Shaping a nanobody against a carrier domain

A leucine in a loop of the target, a carrier domain-containing protein, offers a binder both a greasy side chain to lean on and a backbone to hydrogen-bond with. Neighbouring helices complete the site. All structures and outcomes here are computed, not measured.

The target: MPENAELRKVADFLATQPAAAEVTYDDLTRAKTREELGISSLNMILILVNYLKEHTGGTVALKPEWVSRLNDVEGILSVFREIDRESRTAASA

The starting nanobody: QVQLQESGGGLVQAGGSLRLSCAASGNIDSFFLMGWYRQAPGKERELVAGILSRGSTEYADSVKGRFTISRDNAKNTVYLQMNSLKPEDTAVYYCAVIEQYIFSSSEDYIYWGQGTQVTVSS

Predicted complex (target, then binder):
């Protein structure tokens, strides 16, 4: 099976995070929910904070709406995707 | 800059209770999230409980039903009520606060307290 590049990117980032270091690419392909990944909502938010710093230098604010989207894998991916998009907009300004 | 001071730790017998407090130097209504982590010797720091700015709460499975996180905005303070304590709860407990938008040198958006020791004897 060819790897999904978006999932690989997320898996590689999660591997750098203490609260998610055991989560693999295969886990991301199989799990539907954040809880199935073994990541609490608080820890998922901390992971998101670290992603914001690394990919935006902290120029993108945390959005409260993201919390309700972190309950499943597709939601998590959609938030990461939104951050990547906003980071490109900030860089082009 | 936010400064956090934990208090309320100590030695307690199994089955007992403690209430941890975390006082923040800033207005905690402006914070995105506040939580408690703990670290036992030789283990990684792990989530215990968190409260979001909108009031929703999260708990580690190992403490659900026994621990309650709450917030007092008038005192800029977050509490962890720990009931039915077990020896496995022995750890240094750290308060953590996430601001919505801030740059910092080492803990982006995140501030940590110095920790308070909780020891549960059998």
């Amino acid at each position: 099976m060819p790897e999904n590049a978006e999932l690989r990117k997320v898996a590689d980032f999660l591997a750098t995070q203490p609260a998610a270091a055991e989560v693999t690419y295969d886990d991301l392909t199989r799990a539907k929910t954040r809880e199935e990944l073994g990541i609490s909502s608080l820890n998922m938010i901390l992971i998101l904070v670290n992603y914001l710093k690394e990919h935006t230098g902290g120029t993108v604010a945390l959005k409260p709406e993201w919390v309700s989207r972190l309950n499943d894998v597709e939601g998590i991916l959609s938030v990461f995707r939104e951050i990547d998009r906003e980071s490109r907009t900030a860089a082009s300004a | 800059q936010v400064q956090l001071q934990e208090s309320g730790g100590g030695l307690v017998q199994a089955g007992g209770s403690l209430r941890l407090s975390c006082a923040a130097s800033g207005n905690i209504d402006s914070f995105f999230l506040m939580g408690w982590y703990r670290q036992a010797p030789g283990k990684e720091r792990e989530l215990v409980a968190g409260i979001l700015s909108r009031g929703s709460t999260e708990y580690a499975d190992s403490v659900k039903g026994r621990f309650t996180i709450s917030r007092d905005n008038a005192k800029n303070t977050v509490y962890l009520q720990m009931n039915s304590l077990k020896p496995e709860d022995t750890a240094v407990y750290y308060c953590a606060v996430i601001e919505q938008y801030i740059f910092s040198s080492s803990e982006d958006y995140i501030y940590w307290g110095q920790g308070t020791q909780v020891t549960v004897s059998s």

Numbering runs sequentially along each chain, without an antibody scheme. That leucine is target L62, initially met by binder F32 in CDR1 and Q100 in CDR3. Each round makes a swap in the working design, the best so far, and is judged against it.

Problem: What would you expect R54N, in CDR2, to do to binding?

Solution: It is predicted to strengthen it greatly. Both side chains rest against target P64, but binder F32 now reaches target K63, binder I102 meets target V60, and the backbone of binder S104 bonds to target K53. Binder L33 and Y37 lose contacts with target L42 and N43, respectively. Shedding a long, charged side chain may let the nanobody settle closer to the target loop. R54N enters the working design.

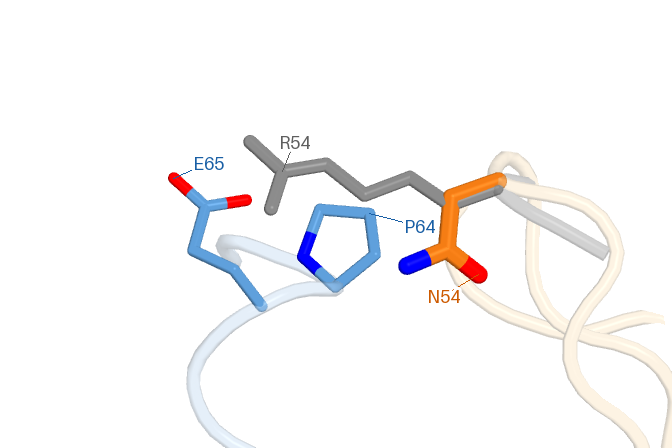
R54N near target P64 and E65, with the old binder laid onto the new pose, the old side chain gray, the new one orange and target residues blue. Throughout, dashed lines are the polar contacts of just the one model drawn; the description keeps to bonds found in a majority of the models.

Problem: Does M34V, in CDR1, weaken predicted binding?

Solution: No, binding looks unaffected. Neither hydrophobic side chain steadily touches the target. Binder L52 gains target P64 while binder L33 loses target I45, apparently an even trade. M34 stays.

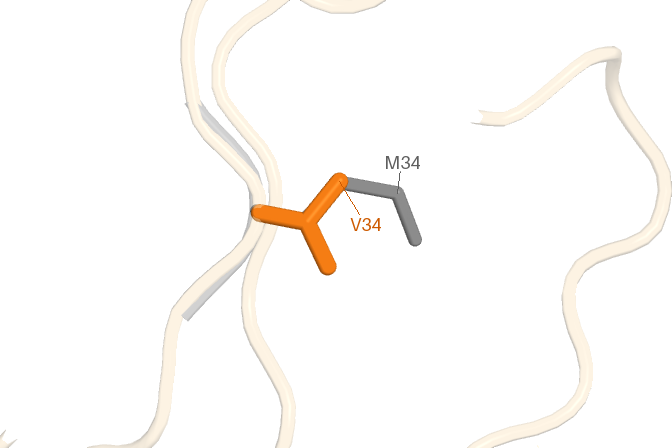
M34V, with no target residue close enough to draw.

Problem: Suppose S53N were present in CDR2. Would the nanobody become a poorer binder?

Solution: Yes, a poorer one, by prediction. Both residues only graze target P64. The larger amide may disturb things indirectly: binder I102 trades target V60 for L62, and binder S104 loses its bond to target K53, although binder I98 gains target L46. S53 stays.

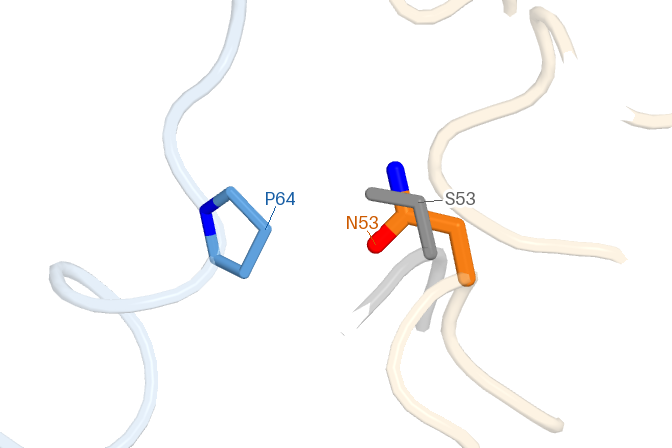
S53N beside target P64.

Problem: How would I98T, in CDR3, change the interaction?

Solution: It would weaken it sharply, the prediction says. Isoleucine lies lightly against target L46, V49 and L62, whereas threonine settles on V49 alone. Binder F32 also loses target V67, and binder L33 loses target I45. A shorter side chain bearing a hydroxyl probably suits this oily patch poorly. I98 stays.

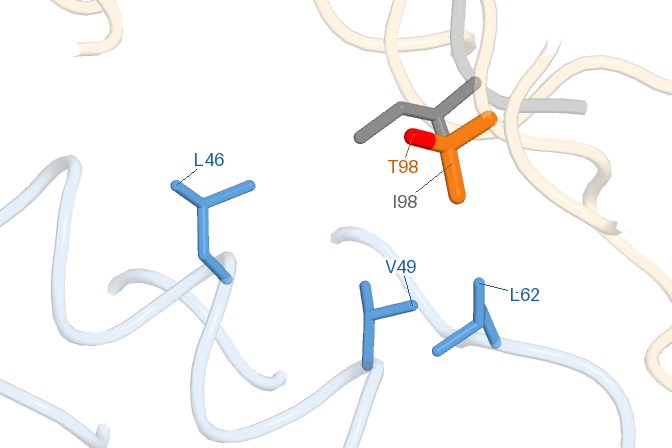
I98T with target L46, V49 and L62.

Problem: How does Q100V, in CDR3, alter recognition of the target?

Solution: Predicted recognition worsens. The backbone hydrogen bond with target L62 survives, so the contacts do not explain the drop. Q100V is set aside.

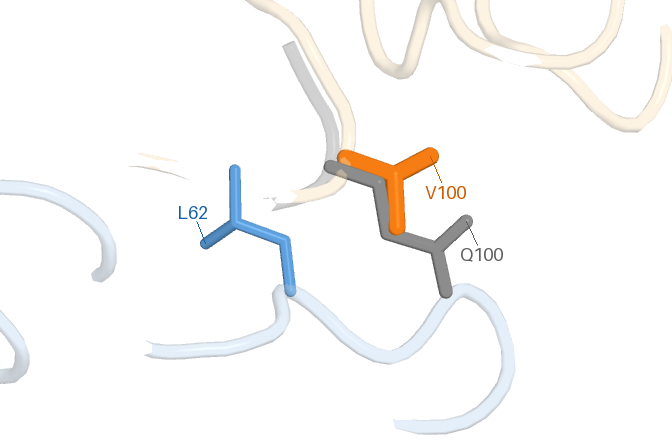
Q100V beside target L62.

Problem: What would you expect from E99P, in CDR3?

Solution: Probably stronger binding, as modelled. Both residues merely brush target L62, and the contacts offer no explanation. Replacing a long, charged side chain with a compact one may help the binder's loop sit comfortably. E99P joins the working design.

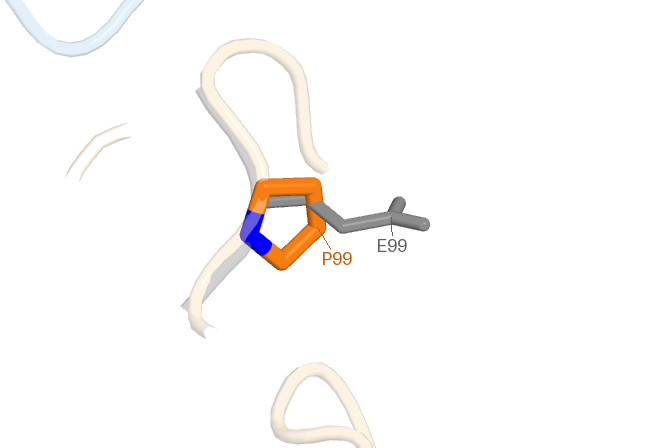
E99P, with no target residue close enough to draw.

Problem: Does Q100S weaken predicted binding?

Solution: Yes, it does. The backbone bond with target L62 disappears, and serine finds no steady contact, though binder I102 now touches that leucine. A small, flexible residue may hold the backbone less well in its bonding position. Q100S is set aside.

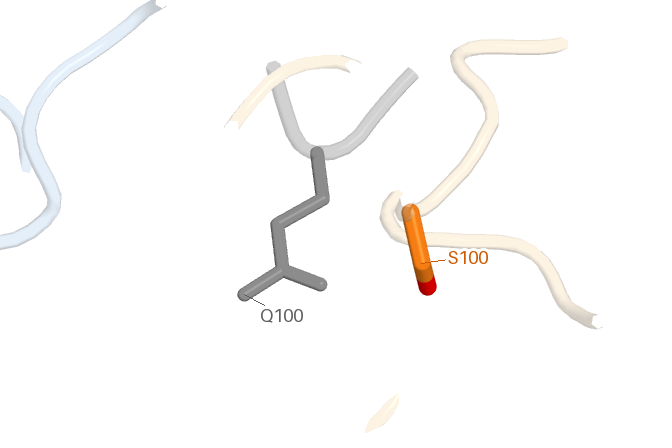
Q100S, with the old binder laid onto the new pose and no target residue close enough to draw.

Problem: Suppose P99A were present. Would this make a poorer binder?

Solution: No, it is predicted to be about as good as before. Alanine skims target L62 just as proline does. Elsewhere contacts are exchanged, with binder Y37 taking over target L42 from binder L47, for example. Since alanine serves, compactness may matter more here than proline's rigidity. P99 stays.

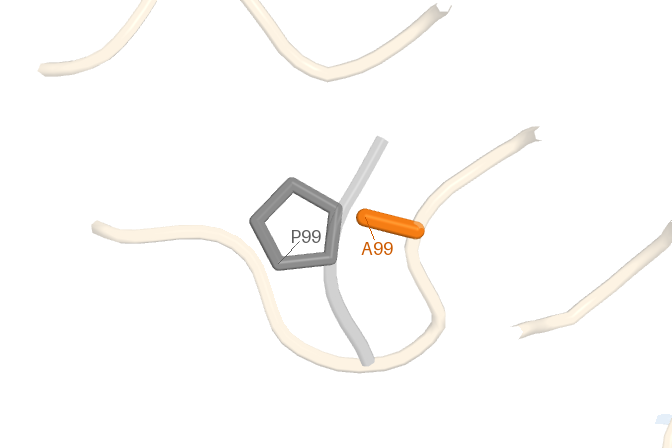
P99A, with no target residue close enough to draw.

Problem: How would Q100P change the interaction?

Solution: It would strengthen it, according to the prediction. The backbone bond with target L62 persists, necessarily through proline's carbonyl, since it has no amide hydrogen. Binder I98 and I102 gain target V49. Binder Y101 takes up target V60 as binder I102 gives up its contact and backbone bond there. The ring may fix a useful loop shape that glutamine, valine and serine hold less well. Q100P is carried forward.

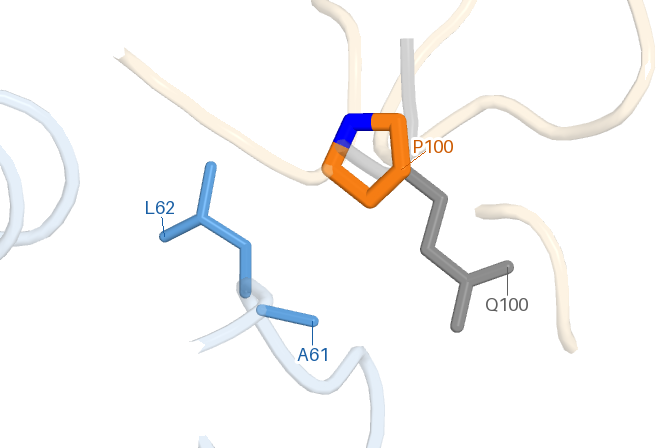
Q100P with target A61 and L62.

Problem: How does S106L, in CDR3, alter recognition?

Solution: Recognition is predicted to worsen. The backbone still bonds to target K53, but binder I102 loses target L52. Leucine gains no contact of its own, so it may leave a greasy group exposed where a polar one is more at home. S106 stays.

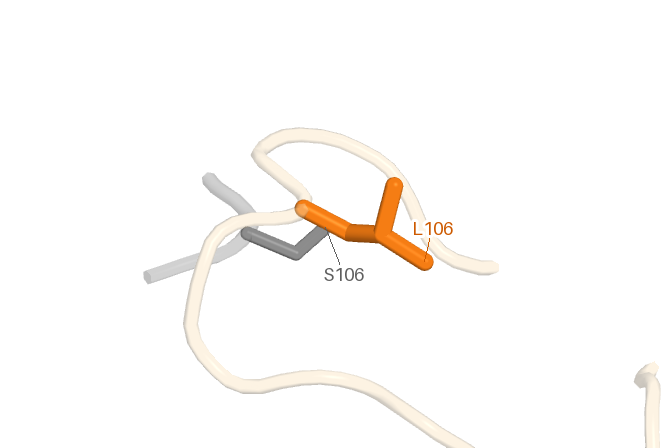
S106L, with no target residue close enough to draw.

Problem: What would you expect Y109N, in CDR3, to do to binding?

Solution: It is predicted to weaken it greatly. Tyrosine lies against target V49 and K53 and hydrogen-bonds to target N50. Asparagine only grazes K53, and binder F32 loses target V49 too. The short amide apparently supplies neither the ring's broad surface nor the hydroxyl's reach. Y109 stays.

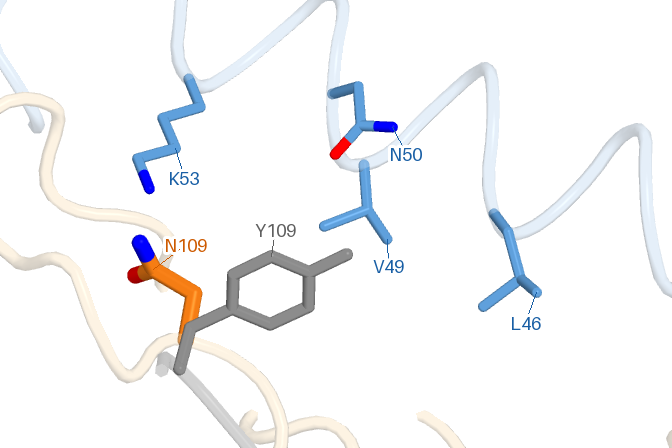
Y109N with target L46, V49, N50 and K53.

Problem: Does Y59H, in CDR2, weaken predicted binding?

Solution: No, binding looks unaffected. Tyrosine makes glancing contact with target S41 and L42, and histidine with L42 only. At this fringe, a smaller ring seems to have little to lose. Y59 stays.

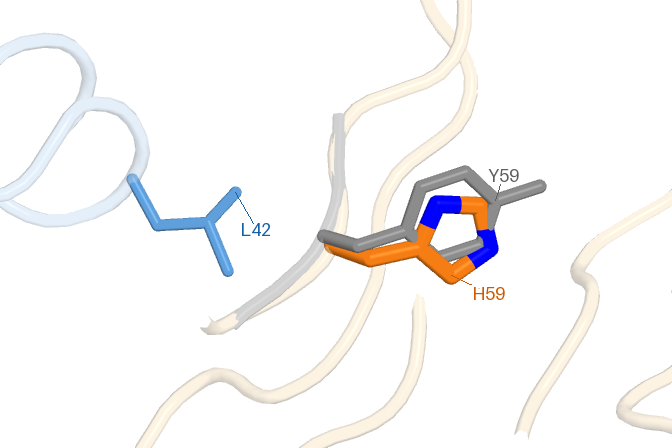
Y59H beside target L42.

Problem: Suppose F103Y were present in CDR3. Would binding suffer?

Solution: No, it is expected to be about as good as before. Either ring lies against target G58, whose lack of a side chain leaves the backbone accessible. The added hydroxyl finds no partner. F103 stays.

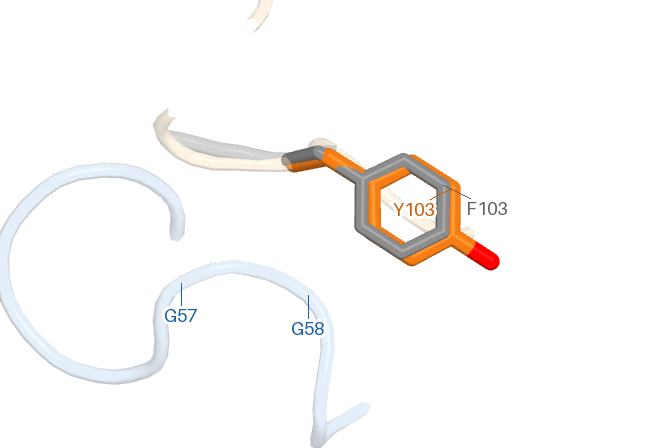
F103Y with target G57 and G58.

Problem: How would S106E change the interaction?

Solution: It likely wouldn't change it, as modelled. Glutamate only brushes target K53, forming no salt bridge, and the backbone bond is lost. Leucine kept that bond yet fared worse, so polarity may count for more here than the bond does. S106 stays.

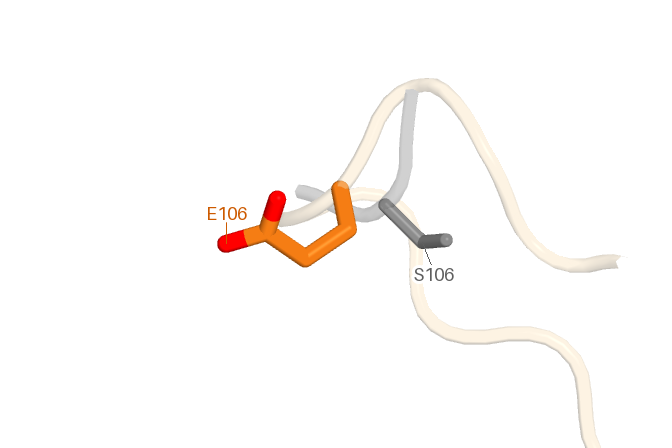
S106E, with no target residue close enough to draw.

Problem: How does Y101S, in CDR3, alter recognition?

Solution: Predicted recognition worsens severely. Tyrosine covers target T59, V60 and A61, while serine has no steady contact and the nanobody adopts a different pose. Serine is probably too short to anchor the binder along this loop. Y101 stays.

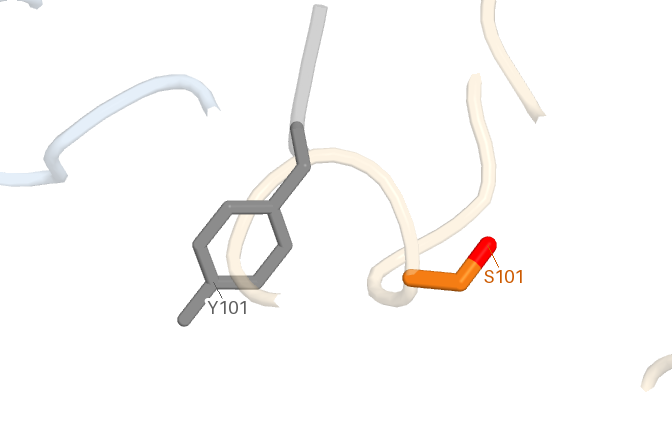
Y101S, with the old binder laid onto the new pose and no target residue close enough to draw.

Problem: What would you expect Y101Q to do to binding?

Solution: Probably nothing, by prediction. Glutamine gives up target T59 and V60, but keeps A61 and hydrogen-bonds to the backbone of target G58. Set beside serine, this suggests the position needs enough length to engage the loop, with or without a ring. Y101 stays.

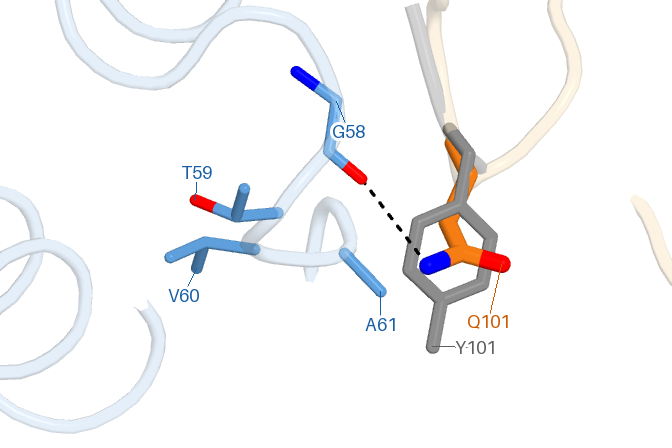
Y101Q with target G58, T59, V60 and A61.

Problem: Does P99L weaken predicted binding?

Solution: Yes, greatly. Leucine, like proline, hardly reaches target L62. Binder Y109 gains that residue, but binder F32, L47 and E58 lose target V49, L46 and I45, respectively. Extra bulk may shift the binder on the helix, which fits proline and alanine outdoing the larger glutamate and leucine. P99 stays.

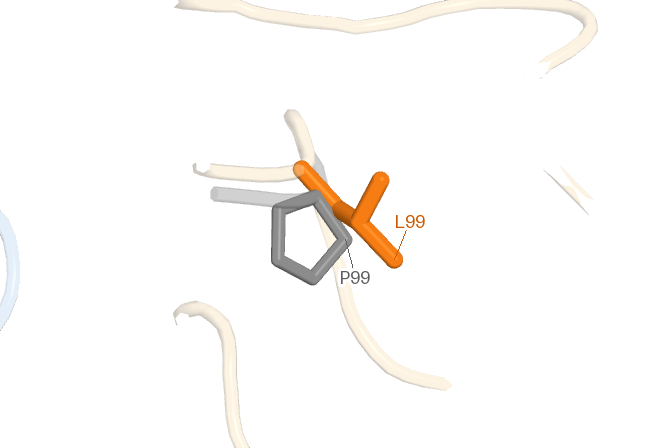
P99L, with no target residue close enough to draw.

The best design overall carries R54N, E99P and Q100P. It is predicted to bind far better than the start, with a confidently modelled interface.

Its sequence: QVQLQESGGGLVQAGGSLRLSCAASGNIDSFFLMGWYRQAPGKERELVAGILSNGSTEYADSVKGRFTISRDNAKNTVYLQMNSLKPEDTAVYYCAVIPPYIFSSSEDYIYWGQGTQVTVSS

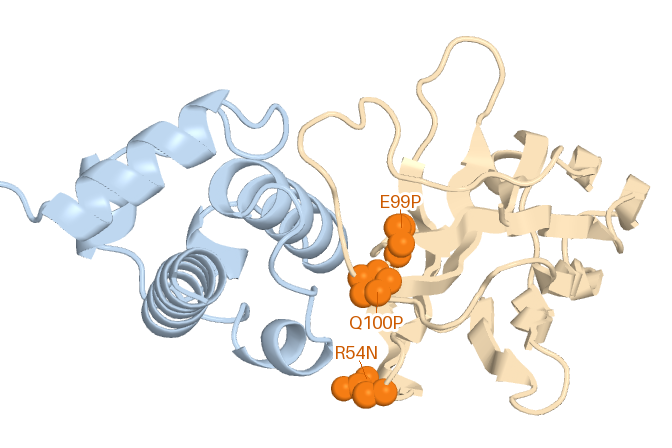
The final complex, with the target pale blue, the binder pale orange and side chains that differ from the start as orange spheres.

What does this target want from a binder? The predictions favor hydrophobic cover over target V49, L62 and their neighbours, supplied by binder F32, I98 and I102, with binder Y109 adding a ring and a hydrogen bond to target N50. Binder L47 and E58 hold the region around target S41 and L42. Of these binder positions, only 98 and 109 are tested, and both resist smaller, polar replacements.

Along the target loop, the predictions favor proline at binder 100, bonded to the backbone of target L62, a compact proline or alanine at 99, and a far-reaching tyrosine or glutamine at 101. They prefer asparagine to arginine at binder 54, beside target P64, and a polar residue at 106, while binder 34, 59 and 103 tolerate the conservative swaps tried. They count against asparagine at binder 53, bulk at 99, valine or serine at 100, serine at 101 and leucine at 106.